The target was a YdhG-like domain-containing protein from Archaea.

Target sequence: MAPQQNASPEMVDDYLARVTPRFRTALQQLRRTIKAAAPGAEEIISYKMPAFRDNGMLVYYGAFKDHCSFFIASAKVRRQFSAELKPFETGKGTLRFTPDRPLPSGLVTRIVKARVAENASRRHAK

Starting nanobody, numbered sequentially along the chain: DVQLVESGGGLVQPGGSLRLSCAASESFFSDSMWAWYRQGPGEQRELVAVIVFFGVTNYADSVKGRFTISRDNAKNMVYLLMSNLRPEDTAVYYCNRLFDDPWGQGTQVTVSS

Predicted complex (target, then binder):
Amino acid sequence: MAPQQNASPEMVDDYLARVTPRFRTALQQLRRTIKAAAPGAEEIISYKMPAFRDNGMLVYYGAFKDHCSFFIASAKVRRQFSAELKPFETGKGTLRFTPDRPLPSGLVTRIVKARVAENASRRHAK
Amino acid sequence: DVQLVESGGGLVQPGGSLRLSCAASESFFSDSMWAWYRQGPGEQRELVAVIVFFGVTNYADSVKGRFTISRDNAKNMVYLLMSNLRPEDTAVYYCNRLFDDPWGQGTQVTVSS
Repeated sequence: MAPQQNASPEMVDDYLARVTPRFRTALQQLRRTIKAAAPGAEEIISYKMPAFRDNGMLVYYGAFKDHCSFFIASAKVRRQFSAELKPFETGKGTLRFTPDRPLPSGLVTRIVKARVAENASRRHAK
Repeated sequence: DVQLVESGGGLVQPGGSLRLSCAASESFFSDSMWAWYRQGPGEQRELVAVIVFFGVTNYADSVKGRFTISRDNAKNMVYLLMSNLRPEDTAVYYCNRLFDDPWGQGTQVTVSS
């Protein structure tokens, strides 16, 4: 008999518990910001990283050896915010941040809301 | 700037194999999540395979067990090994960073009936 309803948010909690304390604090703040921006979004583990989903994928985030990363599941949304994202890009489209230079919460909020709206638009159109 | 060149397509019989290659131009290859997509005649482009960090891969249900995505960070190459090909795998195949544009020219795979 398998547990019914405790997989995705608990899996994200488990992921974060394994992250070093310094990065964990930064990722917990990011998680709170995303939740507030998309309160109806579902938390899951995808590609072995925490992610949010609302009528399709929104964003992914995670910890690496020397940094944290944030991935936007839309090229269009990423382009919309490209000027503000530029300080966090390593090459084309890969976003890195650290506890000393976190992604601004206002920027994350606007990105998440834009992706939620994009996903909702596609669902209603079809 | 990153440039993407897909290659390795061709005409193959059902049950056959092909290996597609994707050459990325240079910097930040290892920092990216890579994917193969395909677009069949009259169809929308669909995600086929993903390779991300920590050796993690993922596949569309229609190709699971038959296709293998891999990467070579030293050569800045992404590969798609396709085995047991079927006519419904006929498509133009594109390589790209996951969730990115623009697109390369792609490489045509045709599986004869």

All structures and effects on binding described here were predicted by computation, and none was measured.

The first round put leucine in place of the binder's Asn58 and asparagine in place of Arg97, and predicted binding was much weaker. Asn58, in CDR2, had rested against the target's Tyr47, while Arg97, in CDR3, lay along target Lys92 and hydrogen-bonded to its backbone. The variant could not be placed reliably on the target, and the two effects could not be separated. The starting nanobody was kept.

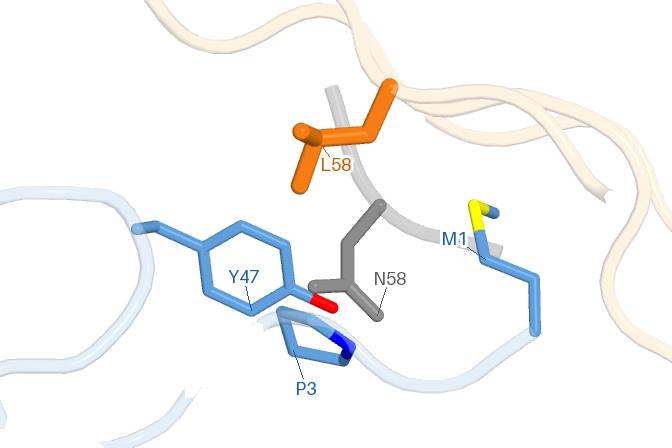
Leucine in place of Asn58 near target Met1, Pro3 and Tyr47, with the old side chain gray, the new one orange and target residues blue. Dashes in these pictures mark polar contacts in a single prediction; a bond that most other predictions lack is treated as absent in the text.

Isoleucine in place of Phe53, in CDR2, was predicted to diminish binding. The phenylalanine had touched two target rings, Phe64 and Phe71, whereas isoleucine reached only Phe64. The smaller, branched side chain probably covered this aromatic surface less well, and it was not kept.

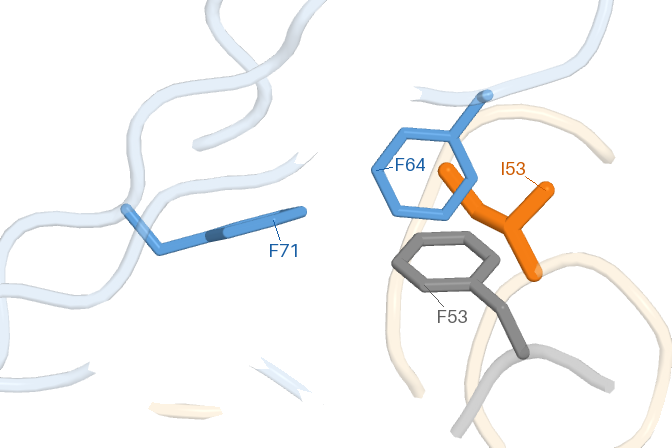
Isoleucine in place of Phe53, with target Phe64 and Phe71.

Leucine in place of Phe54, together with glutamate in place of Asp100, was predicted to be deleterious and was dropped. In CDR3, Glu100 preserved the salt bridge to target Arg78, but in CDR2, Leu54 lost the ring's contact with target Phe64. That loss was a plausible cause, although neither substitution was tested alone.

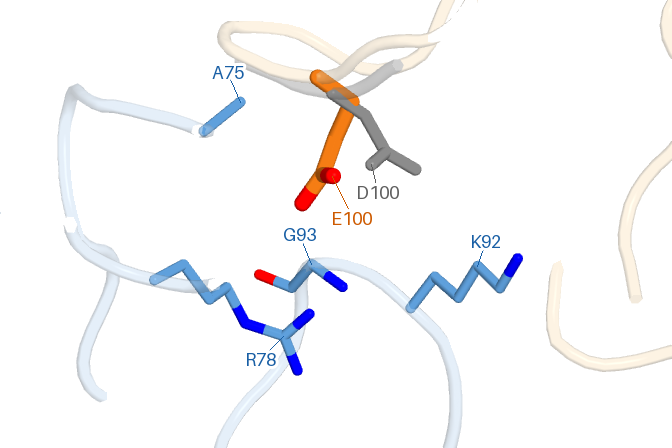
Glutamate in place of Asp100, with target Ala75, Arg78 and Lys92.

With glutamate in place of Asp31, predicted binding fell sharply. This CDR1 aspartate had formed a salt bridge with target Arg96, a hydrogen bond with Thr90 and a backbone hydrogen bond with Thr94. Glutamate retained the charge, yet gave no credible complex and was rejected. One extra methylene may have pushed the carboxylate out of a closely fitted polar site.

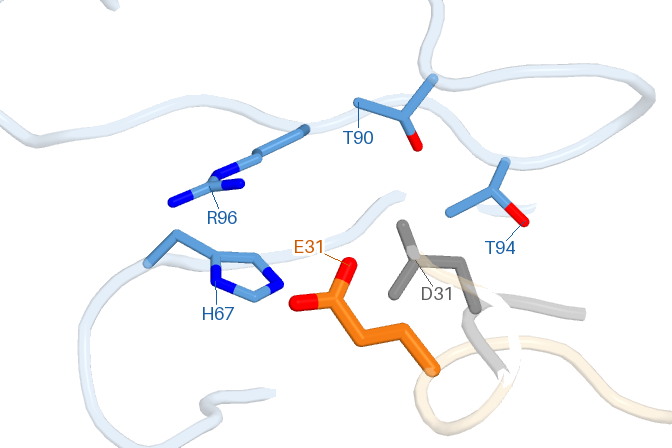
Glutamate in place of Asp31, with target His67, Thr90, Thr94 and Arg96.

Methionine in place of Trp34 and tryptophan in place of Arg97 were together predicted to boost binding. Position 34, in CDR1, had no persistent contact with the target before or after. Trp97 gave up the arginine's backbone hydrogen bond but still lay against target Lys92, where an indole could cover the aliphatic stem without bringing a second positive charge. Elsewhere, binder Phe29 gained target Thr90 and Gly91 and Asp31 gained Phe64, while Phe28 lost Thr90 and Phe53 lost Phe71. This round could not apportion the credit, and both substitutions entered the best design so far.

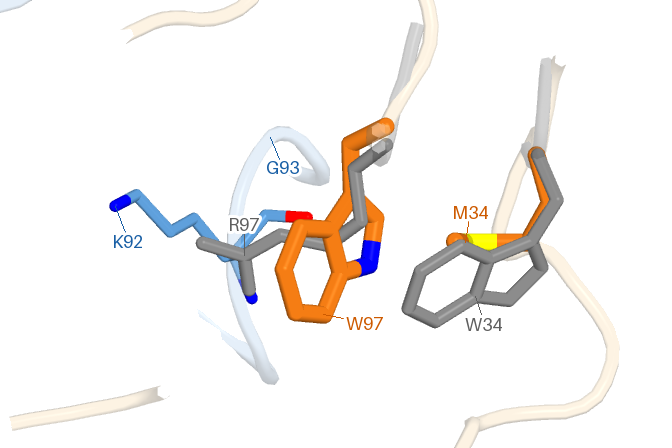
Tryptophan in place of Arg97 and methionine in place of Trp34, with target Lys92 and Gly93.

Leucine in place of Val50, in CDR2, weakened predicted binding and was not adopted. Both side chains touched target Tyr47, and the variant even added contacts from binder Asp31 to target Thr94 and from Phe54 to Phe64. The contacts therefore did not explain the decline.

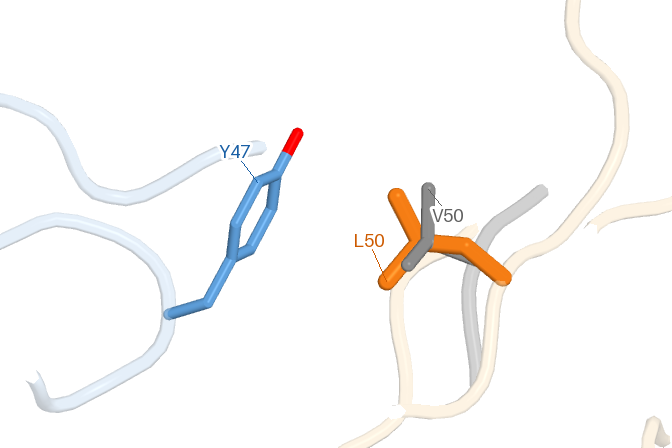
Leucine in place of Val50, with target Tyr47.

The next round placed leucine at Phe53 and valine at Phe99, a pair predicted to be strongly deleterious. Binder Phe53 had been in contact with target Met49 and Phe64. Phe99, in CDR3, had sat against target Tyr60 and Ala73 and shared a main-chain hydrogen bond with Ala75. No dependable binding mode emerged, possibly because two hydrophobic patches lost their rings at once, and the pair was discarded.

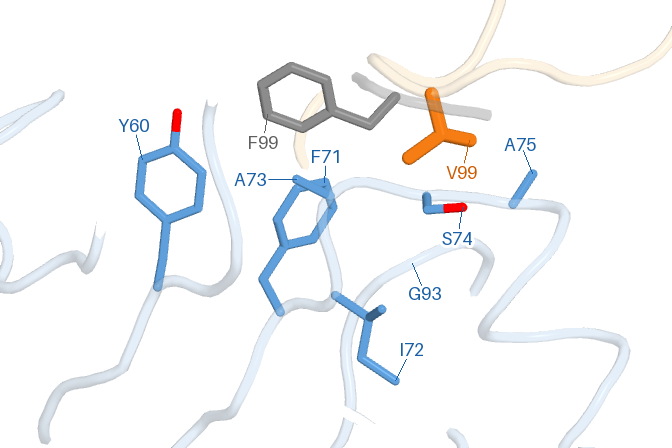
Valine in place of Phe99, with target Tyr60, Phe71, Ala73 and Ala75.

Predicted binding was also far weaker with tryptophan in place of Phe29 and asparagine in place of Val50. In CDR1, Phe29 had lain over target Thr90 and Gly91, but the bulkier Trp29 only grazed Thr90 and Arg96. Asn50 stayed against target Tyr47 and added a hydrogen bond to it, while binder Asp100 lost contact with target Lys92. The new bond evidently did not rescue the pair, and neither substitution was retained.

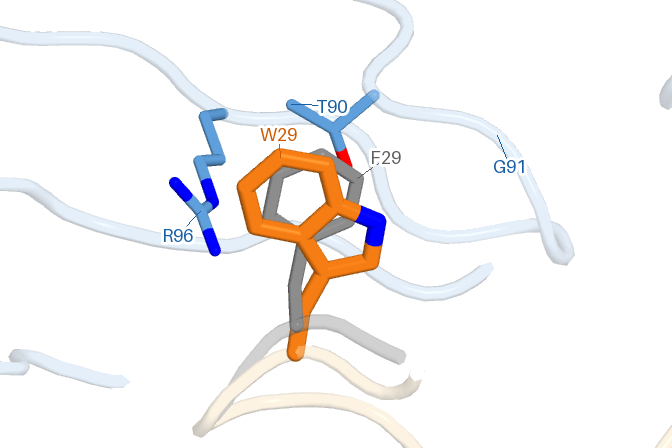
Tryptophan in place of Phe29, with target Thr90, Gly91 and Arg96.

Isoleucine in place of Asp31, combined with alanine in place of Leu98, was predicted to diminish binding greatly. In the best design so far, Asp31 hydrogen-bonded to target His67 and Ser69 and paired with Arg96, and Leu98 of CDR3 touched target Tyr47. An isoleucine side chain cannot make those polar interactions, and alanine offers little surface to a ring. Either could have accounted for the uncertain placement of this variant, which was set aside.

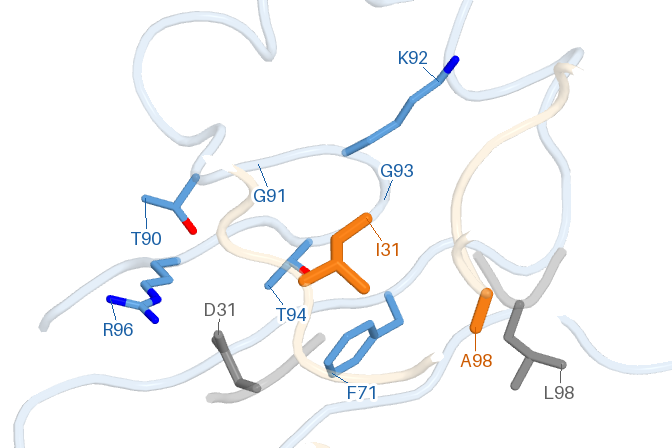
Isoleucine in place of Asp31 and alanine in place of Leu98, overlaid on the earlier design's pose, with target Phe71, Thr90, Thr94 and Arg96.

Tyrosine in place of Phe29 and arginine in place of Met33 produced a large drop in predicted binding. Phe29 had covered target Thr90 and Gly91, and Met33, also in CDR1, had nestled against target Met49 and Phe71. The variant had no well-defined position on the target and was abandoned. Burying a charge in that nonpolar patch would probably be costly, though the tyrosine may have contributed.

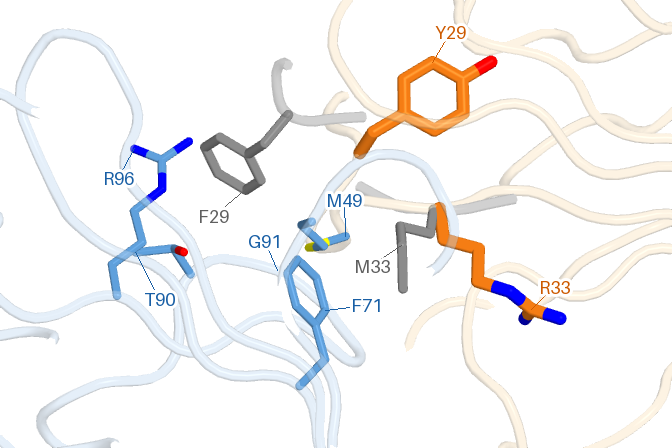
Tyrosine in place of Phe29 and arginine in place of Met33, overlaid on the earlier design's pose, with target Met49, Phe71, Thr90 and Gly91.

Glutamine in place of Pro102, at the end of CDR3, was predicted to be beneficial. The proline had made no lasting contact, and glutamine merely brushed target Arg79, but the nanobody shifted on the target. Binder Asp31 left target Phe64, His67 and Ser69 and formed hydrogen bonds with Thr90 and, through backbone, Thr94. Removing the proline's constraint may have let the loops settle differently. Gln102 joined the best design so far.

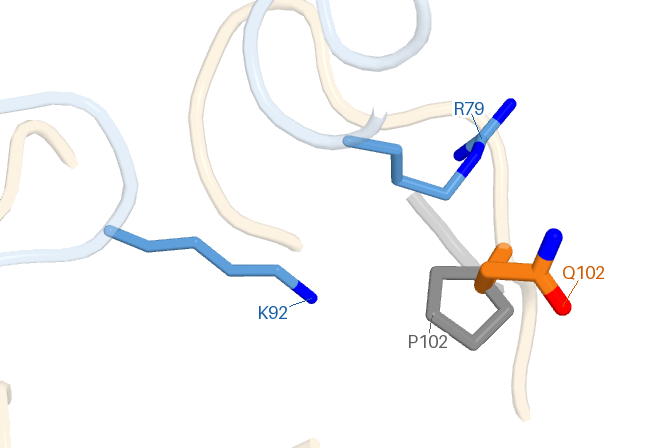
Glutamine in place of Pro102, with target Arg79 and Lys92.

Serine in place of Phe99 made predicted binding much weaker. The ring had contacted target Met57, Tyr60, Phe71 and Ala73, of which serine kept only Ala73. The main-chain bond to Ala75 survived, and target Arg78 gained a backbone hydrogen bond with Ser99 and a salt bridge with binder Asp100. However, binder Asp31 loosened against target Thr90, and Ser32 lost its bond to the Lys92 backbone. The polar gains apparently could not repay an emptied hydrophobic pocket, so Phe99 stayed.

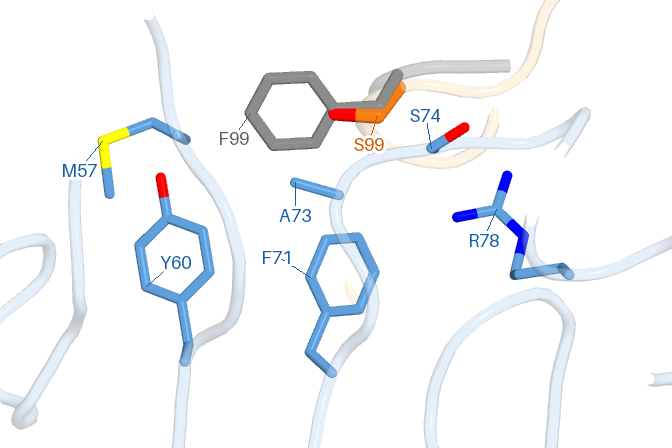
Serine in place of Phe99, with target Met57, Tyr60, Phe71, Ala73 and Arg78.

Tyrosine in place of Val52 with asparagine in place of Asp101 was predicted to be highly deleterious. Val52, in CDR2, had touched target Tyr47, while Asp101, in CDR3, had rested on target Ala75 and formed a salt bridge with Arg79. No convincing complex was obtained, and the pair was dropped. Crowding at Tyr47, loss of the charge pair, or both may have been responsible.

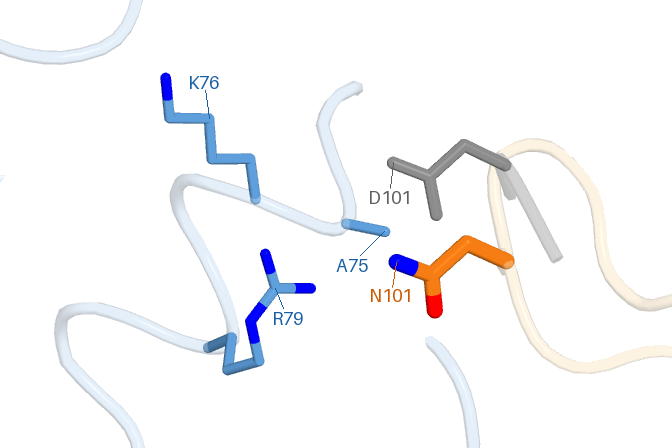
Asparagine in place of Asp101, with target Ala75, Lys76 and Arg79.

Restoring arginine in place of Trp97 was predicted to diminish binding. Arginine recovered its hydrogen bond to the backbone of target Lys92, and binder Asp100 paired with target Arg78, but Asp31 lost its hydrogen bonds to target Thr90 and Thr94. This single reversal showed that the predictions preferred tryptophan here, perhaps because it helped seat CDR1. Trp97 was retained.

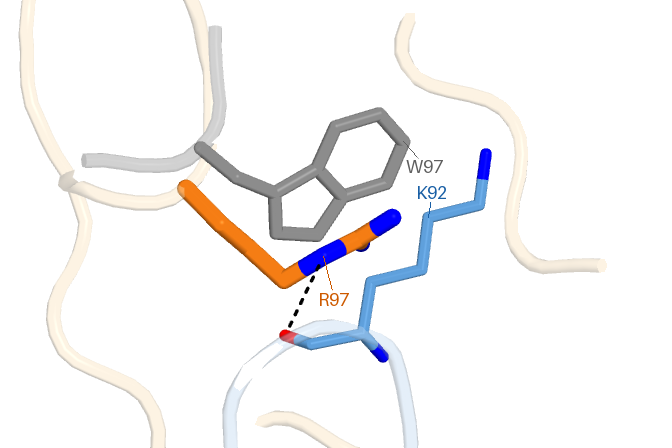
Arginine in place of Trp97, with target Lys92.

Isoleucine in place of Phe99 and serine in place of Asp101 lowered predicted binding steeply. The pair removed both the ring in the target's Met57, Tyr60, Phe71 and Ala73 pocket and the charge facing target Arg79. The variant found no reliable placement and was rejected. This agreed with earlier losses at both positions without isolating either.

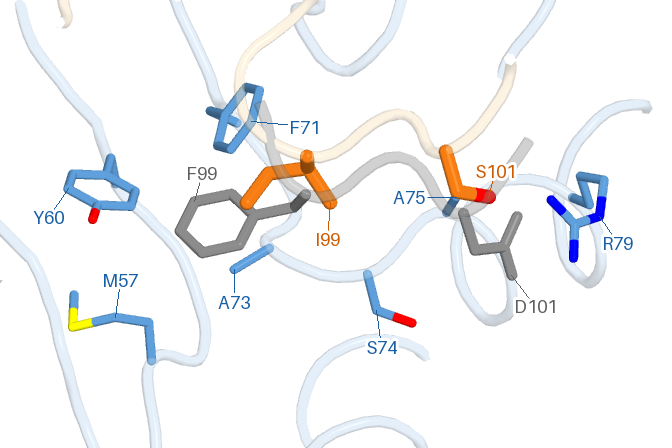
Isoleucine in place of Phe99 and serine in place of Asp101, with target Met57, Tyr60, Phe71, Ala75 and Arg79.

Phenylalanine in place of both Asp31 and Leu98 was predicted to weaken binding severely. Asp31 had engaged target Thr90, Thr94 and Arg96, and Leu98 had leaned on target Tyr47. The modelled complex was too uncertain to yield new contacts, and neither substitution was kept. A large nonpolar ring seemed ill suited to the aspartate's polar site, while the effect at position 98 remained unresolved.

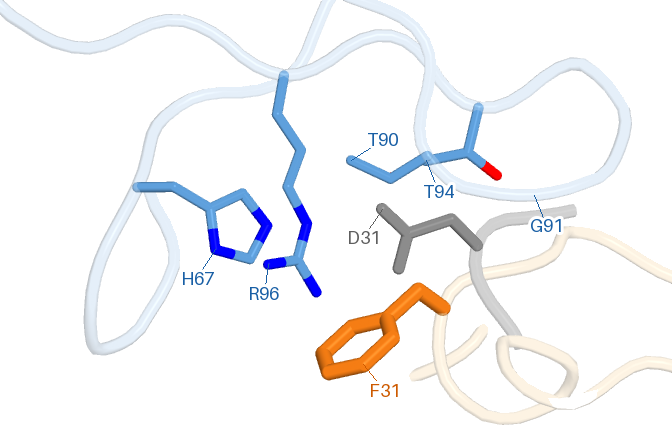
Phenylalanine in place of Asp31, with target His67, Thr90, Thr94 and Arg96.

With threonine in place of Val52 and methionine in place of Tyr59, both in CDR2, predicted binding was stronger. Threonine, similar in shape to valine, maintained the contact with target Tyr47, and neither residue at position 59 engaged the target consistently. Binder Leu98 gained a contact with target Phe71, hinting at a subtle repacking that could not be assigned to either substitution. Both were carried forward.

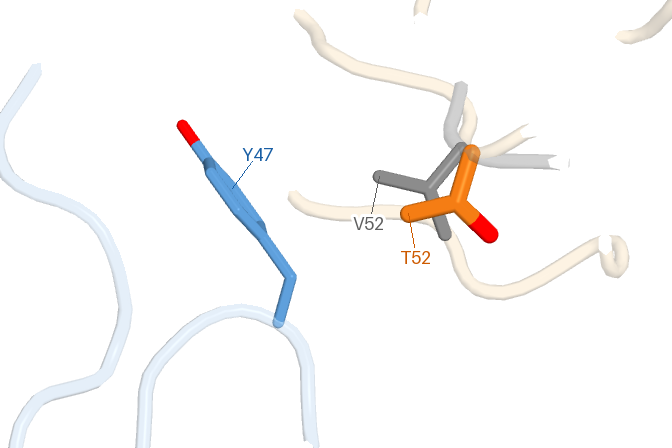
Threonine in place of Val52, with target Tyr47.

That design was the best overall. It carried Met34, Thr52, Met59, Trp97 and Gln102, had a confidently modelled interface, and was predicted to bind far more strongly than the starting nanobody.

Final sequence: DVQLVESGGGLVQPGGSLRLSCAASESFFSDSMMAWYRQGPGEQRELVAVITFFGVTNMADSVKGRFTISRDNAKNMVYLLMSNLRPEDTAVYYCNWLFDDQWGQGTQVTVSS

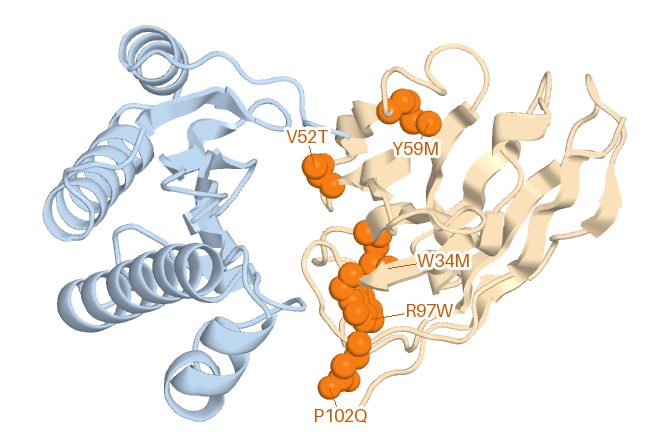
The whole final complex, with the target pale blue, the binder pale orange and side chains that differ from the start as orange spheres.

Overall, the predictions favored a hydrophobic center bordered by precisely placed acidic residues. On the binder, Phe99 filled the pocket formed by target Met57, Tyr60, Phe71 and Ala73, and Phe53 and Phe54 covered target Phe64. Met33 and Leu98 added nonpolar contact with target Phe71. Target Tyr47 was met by modest side chains at binder positions 50, 52, 56, 58 and 98, with valine preferred to leucine at 50. At the edges, the predictions favored a short carboxylate at 31 for target Thr90 and Arg96, tryptophan at 97 against target Lys92, and glutamine over proline at 102. Aspartate at 101, facing target Arg79, also appeared worth keeping, though it was changed only in pairs.

The predictions most clearly disfavored replacing Asp31, even with glutamate, and shrinking the rings at 53 or 99. Paired substitutions also cautioned against a charge at 33 and larger rings at 29 or 52. An extra hydrogen bond or salt bridge was not enough to improve predicted binding when hydrophobic contact or the hold of CDR1 was lost in exchange.